# Designing a minibinder against a HicB family antitoxin

This site poses a mixed chemical problem: its strands expose small nonpolar side chains among polar ones, while the neighboring helix is rich in acidic residues. A binder has to cover the nonpolar surface and still give the polar groups partners. The target is a type II toxin-antitoxin system HicB family antitoxin from a Burkholderiales bacterium. Every structure and outcome here is predicted; none comes from a binding measurement.

Target sequence: MERFEYAVKLATAEEGGFVVTCRDLPQLVTQGEDEADALKEAVDAMDEVFAAYMLQGMTFPAPTKAKRGERLVAPPAETVAKAALYVAMREAGITKVQLAKKLGVDEKEVRRLLDPHYGSKLPRIAQAIDALGHRLVIGLETA

Starting binder sequence: DKEKYDKLLKEVRKLFEKAGFKITEEEWEEVVKFAEKATKKSKAVAKYFKDPDFLFLALRQEIKRLRRKKR

The two are predicted to dock like this:
């Protein structure tokens, strides 16, 4: 099962607040005034890192286990869904044109589903994932 | 390595100009402080911030954060 959660480290700063880093996503470097703010900023920063990975054709690294004191963070749910579709397409080795044919839609529709800056409905993203032989699973875990 | 650090910062500043991403002198001072703060807290960040493209992305993100907090 692919997970789009990554462990972040919150390091206290002498100047106050926290510096946030992510071992698995080196591009993620941000900060917050307190723990809650730092985690909010981590979500936003991870959202941008995910977008950059998808736009640049990069491979998402496998998440490593959270170490003591680290916190698990994911970007917003829509971004996770688009990342899942992105990974499913890369694993299948299928083009956007081929996926569009499978779905009976224009290639432009597939480009929108994969566009991190375009809003897409979850059922549409899930349908595309299903067409690639994967299933989007949404779970609820205790914090 | 003040000289290397100053050269790196000048290169990043040029990347902001190339991108057409206008920043104020106050914003620049704040993001330089952020970079120094972050490198003190992580050896990995200190290594990655030697790459001007990597540093540029991190500083751009920090400017966006500052602008969100200002609202």
């Amino acid at each position: 099962m692919e997970r789009f959660e990554y462990a972040v480290k919150l390091a206290t700063a002498e100047e106050g607040g926290f510096v946030v880093t992510c071992r698995d996503l080196p591009q993620l470097v941000t900060q917050g005034e307190d723990e809650a703010d730092a985690l909010k900023e981590a979500v936003d920063a991870m959202d941008e890192v995910f977008a950059a990975y998808m736009l640049q054709g990069m491979t998402f690294p496998a998440p490593t286990k959270a170490k003591r004191g680290e916190r698990l963070v994911a970007p917003p749910a829509e971004t996770v869904a688009k990342a899942a579709l992105y990974v499913a397409m890369r694993e299948a080795g299928i083009t956007k044109v081929q996926l569009a044919k499978k779905l009976g839609v224009d290639e432009k529709e597939v480009r929108r589903l994969l566009d991190p800056h375009y809003g897409s409905k979850l059922p549409r993203i899930a349908q595309a994932i299903d067409a690639l032989g994967h299933r989007l699973v949404i779970g609820l875990e205790t914090a | 390595d003040k000289e290397k650090y100053d050269k790196l910062l000048k290169e990043v500043r040029k990347l902001f100009e190339k991108a057409g991403f206008k920043i104020t002198e106050e914003e620049w001072e704040e993001v330089v402080k952020f970079a120094e703060k972050a490198t003190k807290k992580s050896k990995a960040v200190a290594k990655y911030f030697k790459d001007p493209d990597f540093l540029f992305l991190a500083l751009r993100q920090e400017i966006k954060r500052l602008r969100r907090k200002k609202r």

The binder has 71 residues in four helices. Helix 2 lies against the target's strands, helix 3 reaches target P26 and V29, and helix 4 extends to target D37, E41 and D44. Mutations always refer to the binder, and each trial is made from and compared with the best design so far.

## Trial 1: K40R, A58V

K40R with A58V scores above the starting design. Neither original residue has a steady target contact. Now R40 in helix 2 forms a salt bridge with target E15, and the larger V58 in helix 4 reaches target V29. Either could explain the gain, and both are carried forward.

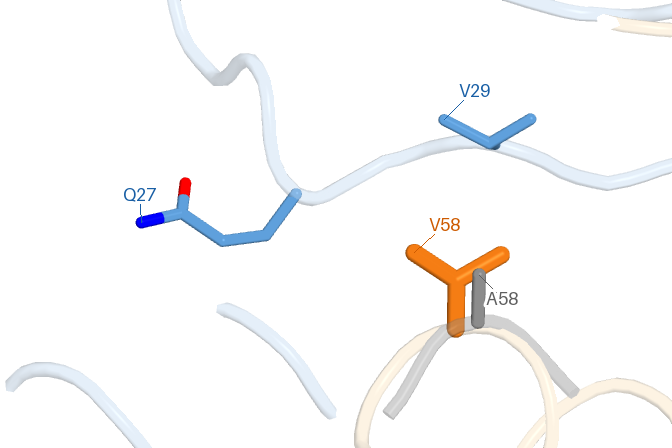
A58V near target Q27 and V29, with the old side chain gray, the new one orange and target residues blue. Dashes in these pictures mark polar contacts in a single prediction; the text follows the consensus of the predictions, so the two can differ.

## Trial 2: K37S, E62F, R68H, K69H

This set is expected to hurt badly, and the variant cannot be placed reliably on the target. It removes the hydrogen bonds from binder K37 and E62 to target Q31, along with the residues that form salt bridges to the acidic helix, R68 and K69. Histidine, shorter and mostly neutral, is probably a poor substitute for those charges.

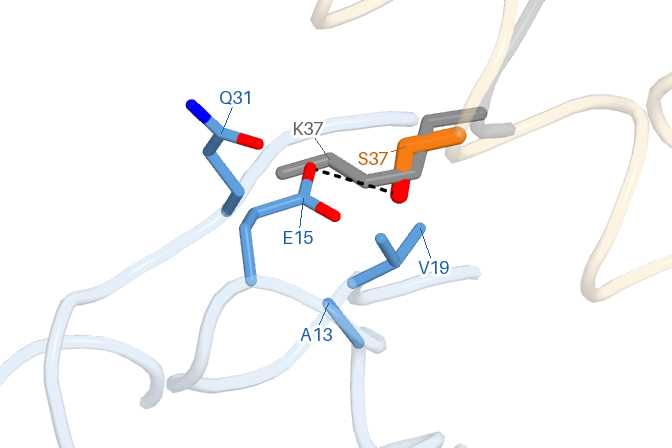
K37S with target A13, E15, V19 and Q31.

## Trial 3: K37M, R40Y, K41V, Q61K

The variant is far inferior by the score. M37 keeps nonpolar contact but loses the hydrogen bond to target Q31, Y40 loses target E15, and V41 gives up the bond to the target's T12 backbone. K61 gains salt bridges with target E41 and D44, although binder K64 loses its own with target E48. The losses along helix 2 plausibly outweigh the new pairings.

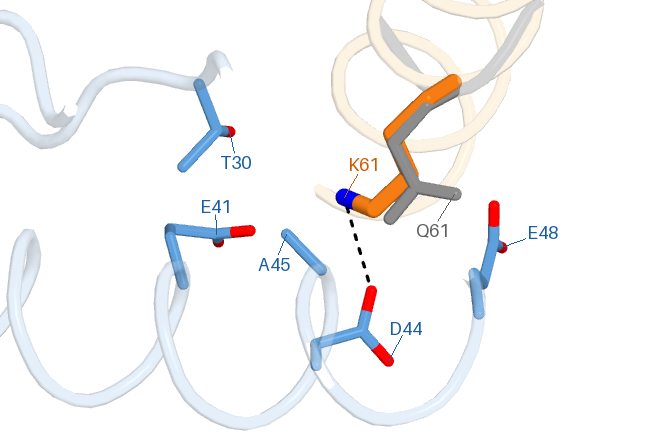
Q61K with target T30, E41, D44, A45 and E48.

## Trial 4: L57F

L57F is predicted to bind much more tightly. Leucine at this helix 4 position has no steady contact, whereas phenylalanine lies against target Q27, E48, V49 and A52. The broad ring seems to cover a partly nonpolar patch that leucine misses, more than repaying the loss of binder K64's salt bridge with target E48. F57 is kept.

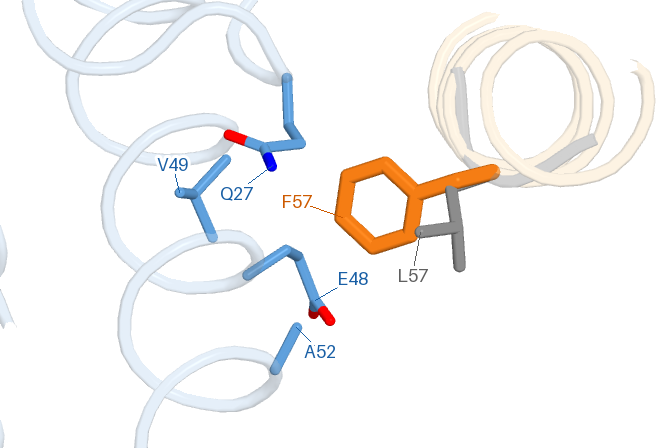
L57F with target Q27, E48, V49 and A52.

## Trial 5: F57R, E62Q, R65Q, R68L

These mutations score far below the best design so far and leave the binding arrangement uncertain. They put a charge in place of the F57 ring, alter the partners of target Q31, and remove R68's salt bridges with target E41 and D44. The damage cannot be assigned to any one.

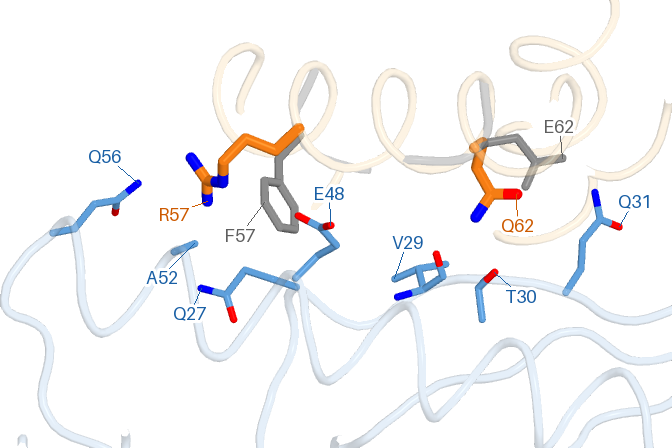
F57R and E62Q, with the variant laid onto the earlier design's pose, near target Q27, V29, Q31, E48 and A52.

## Trial 6: V45S, Y48I, F57Y, R65S

This variant is expected to be a much weaker binder. Y57 retains only target Q27, perhaps because its hydroxyl is unwelcome near target V49 and A52. In helix 3, S45 only grazes target V29, while I48 still meets target P26. S65 hydrogen-bonds to target E41 but no longer reaches target Q31. Lost nonpolar contact is a likely contributor.

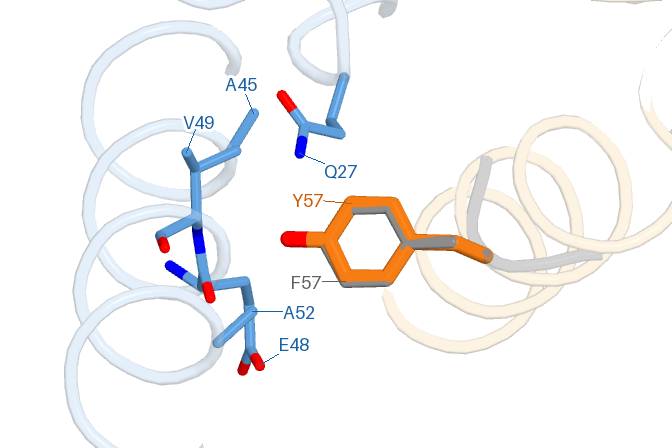
F57Y with target Q27, A45, E48, V49 and A52.

## Trial 7: K37Q, A38Y, K64E, R65S

The combination is far inferior by the score, with no dependable model of the complex. Binder A38 sits just within reach of target V19 and V29, so tyrosine may crowd them. E64 may be repelled by target E48, and both K37 and R65, which contacted target Q31, are replaced.

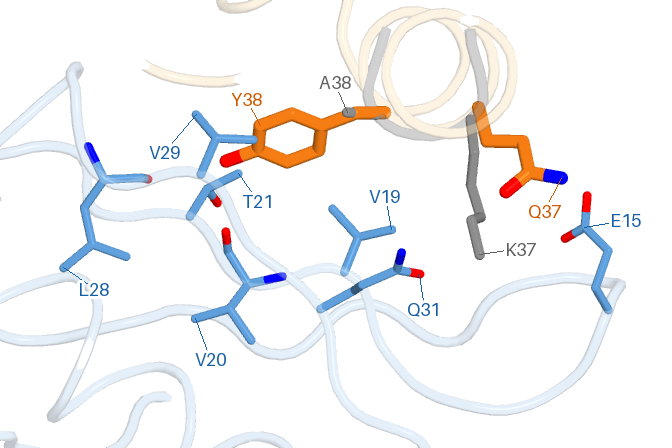
K37Q and A38Y, with the variant laid onto the earlier design's pose, near target V19, T21, V29 and Q31.

## Trial 8: D6K, K41L, F54A, L66I

The score is essentially unchanged, and the mutations are not kept. Binder positions 6 and 66 have no steady contact before or after. L41 loses the bond to the target's T12 backbone but covers target A11, A13 and V19. A54 gives up target P26 and Q27, while binder Y48 picks up Q27. These losses appear tolerable, though opposing effects could cancel.

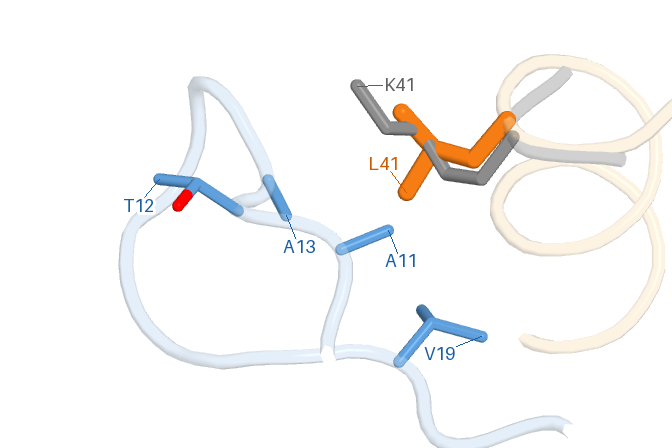
K41L with target A11, T12, A13 and V19.

## Trial 9: K64P

K64P is predicted to bind more weakly. The lysine only brushes target E48, so little direct contact is lost. Proline, however, lacks the backbone NH that a helix uses and may distort helix 4. In keeping with that, its neighbors shift: binder E62 and R65 lose close contact with target Q31, while gaining a hydrogen bond to target T30 and a salt bridge with target E41, respectively.

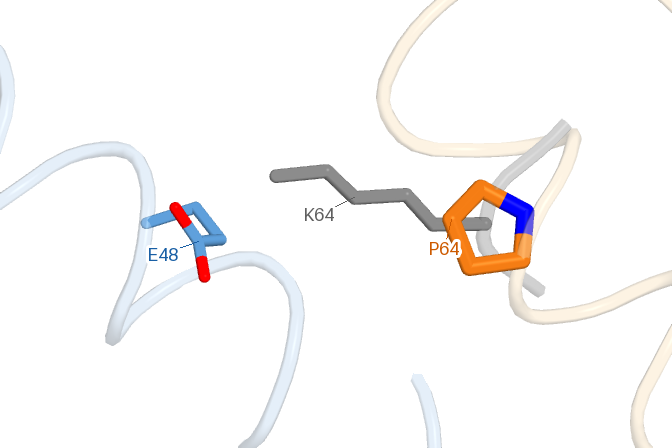
K64P beside target E48.

## Trial 10: K37H, R68H

This pair is expected to hurt greatly. H37 leaves target A13, V19 and Q31 and just skims target E14, while H68 loses the salt bridges with target E41 and D44. Binder R40 also loses target E15. Histidine seems to lack the reach or charge needed at one or both positions.

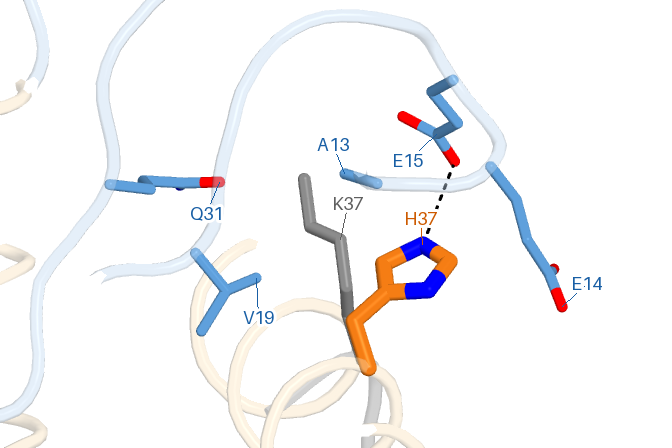
K37H with target A13, E14, E15, V19 and Q31.

## Trial 11: K4E

K4E scores about level with the best design so far and is not kept. Neither side chain at this helix 1 position contacts the target steadily, which probably explains why reversing the charge matters so little.

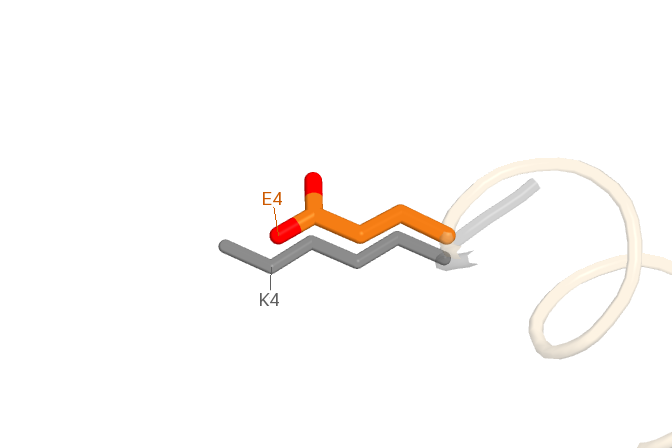
K4E, with no target residue close enough to be drawn.

## Trial 12: K37Q, R40L, F57L, R68M

The variant scores far below the best design so far, and its position on the target is unresolved. It reverses the favorable L57F and removes positive charges that paired with target Q31, E15, E41 and D44. Both the strands and the acidic helix lose partners at once.

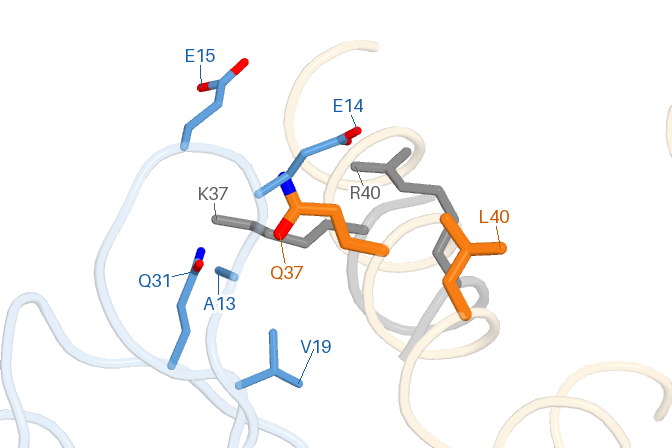
K37Q and R40L near target A13, E14, E15, V19 and Q31.

## Trial 13: D1S, A44Q, V45A, Q61I

This design is expected to be a stronger binder. In helix 3, Q44 reaches where alanine did not, hydrogen-bonding to the target's C22 backbone and resting against target P26. I61 keeps target E48 and adds nonpolar contact with target A45, and binder K64 regains its salt bridge with target E48. Meanwhile, binder A45 loses target V29, F57 loses target E48, and position 1 still makes no steady contact. Q44 and I61 are plausible sources of the gain, but neither is tested alone. All four mutations are carried forward.

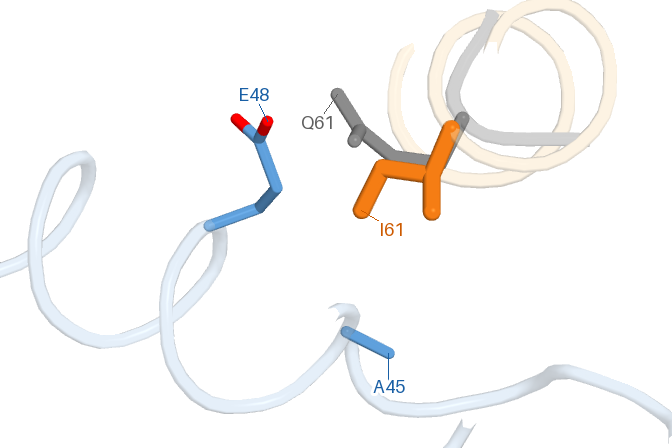
Q61I with target A45 and E48.

## Trial 14: K41R, S42Q

The pair is inferior by the score. R41 keeps the bond to the target's T12 backbone and trades target A11 for A13. Q42, in a loop, replaces serine's marginal touch with contacts to target A11, V19 and T21, including hydrogen bonds. Binder Q44 loses target P26, but overall the contacts do not explain the decline.

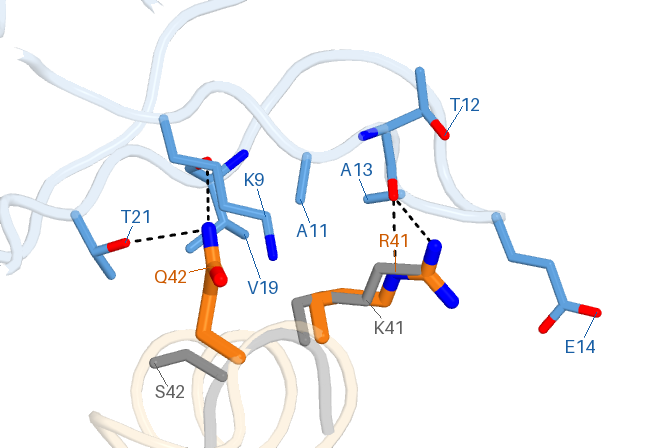
K41R and S42Q with target A11, T12, A13, V19 and T21.

## Trial 15: F34N

F34N is predicted to bind far more weakly. The helix 2 phenylalanine spans target V29, T30 and Q31, whereas asparagine reaches only Q31. Binder E62 also loses its close fit against that residue. A small polar side chain apparently cannot replace the ring's cover of this strand.

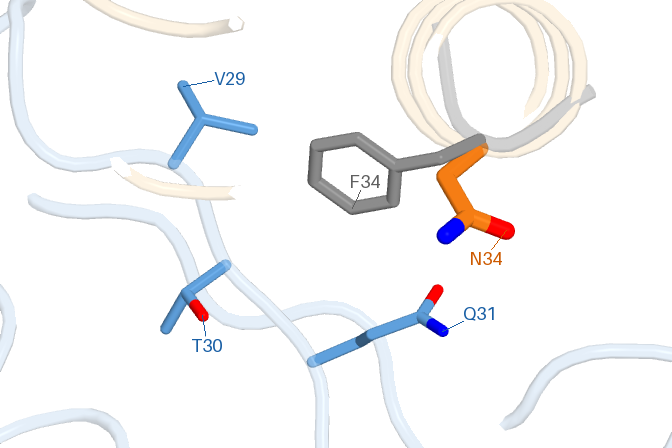
F34N with target V29, T30 and Q31.

## Trial 16: Y48F

Y48F makes no appreciable difference to the score and is not kept. Either ring rests against target P26, suggesting that the hydroxyl contributes little.

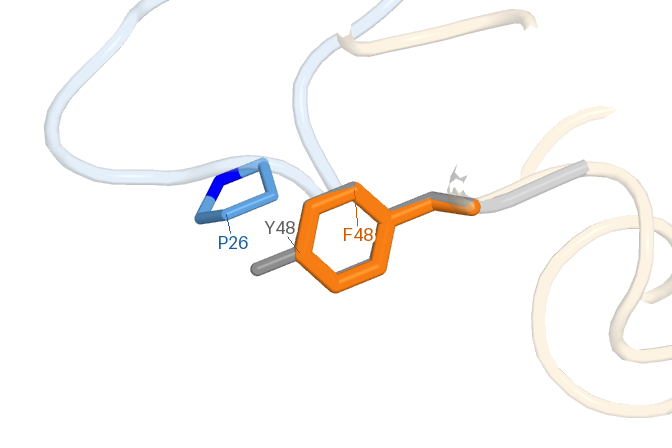
Y48F beside target P26.

## The final design

The best design overall comes from trial 13 and carries D1S, K40R, A44Q, V45A, L57F, A58V and Q61I. It scores far above the start, and its interface is predicted with confidence.

Final binder sequence: SKEKYDKLLKEVRKLFEKAGFKITEEEWEEVVKFAEKATRKSKQAAKYFKDPDFLFFVLRIEIKRLRRKKR

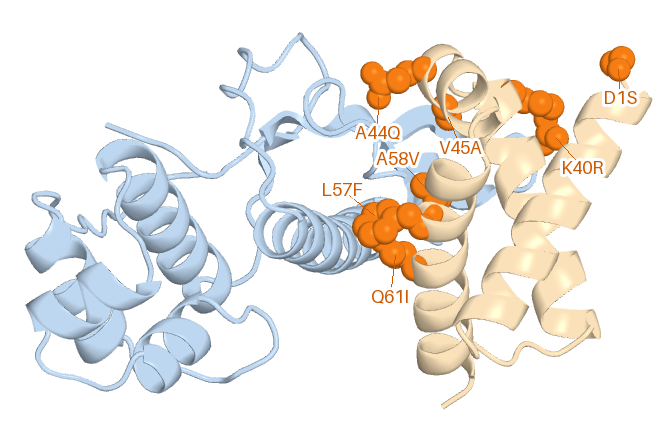
The whole final complex, with the target pale blue, the binder pale orange and side chains that differ from the start as orange spheres.

## What this target wants

The predictions most clearly favor phenylalanine at binder positions 34 and 57, over the target's V29–Q31 strand and its Q27/V49/A52 patch. Single mutations support both. Binder F49, V58 and I61 extend the nonpolar cover, and either tyrosine or phenylalanine serves at position 48.

Around that core, the predictions favor long positive side chains: binder K37 across target V19 to Q31, R40 at target E15, and K64, R65, R68 and K69 along the acidic helix. Binder E62 and Q44 supply hydrogen bonds to target Q31 and the C22 backbone. This evidence comes mostly from combined mutations, so individual contributions remain uncertain, although every variant replacing K37 or R68 scores far lower.

The predictions argue against a small polar residue at binder position 34, proline within helix 4, and stripping away positive charges at the interface. Added contacts alone do not ensure a better score.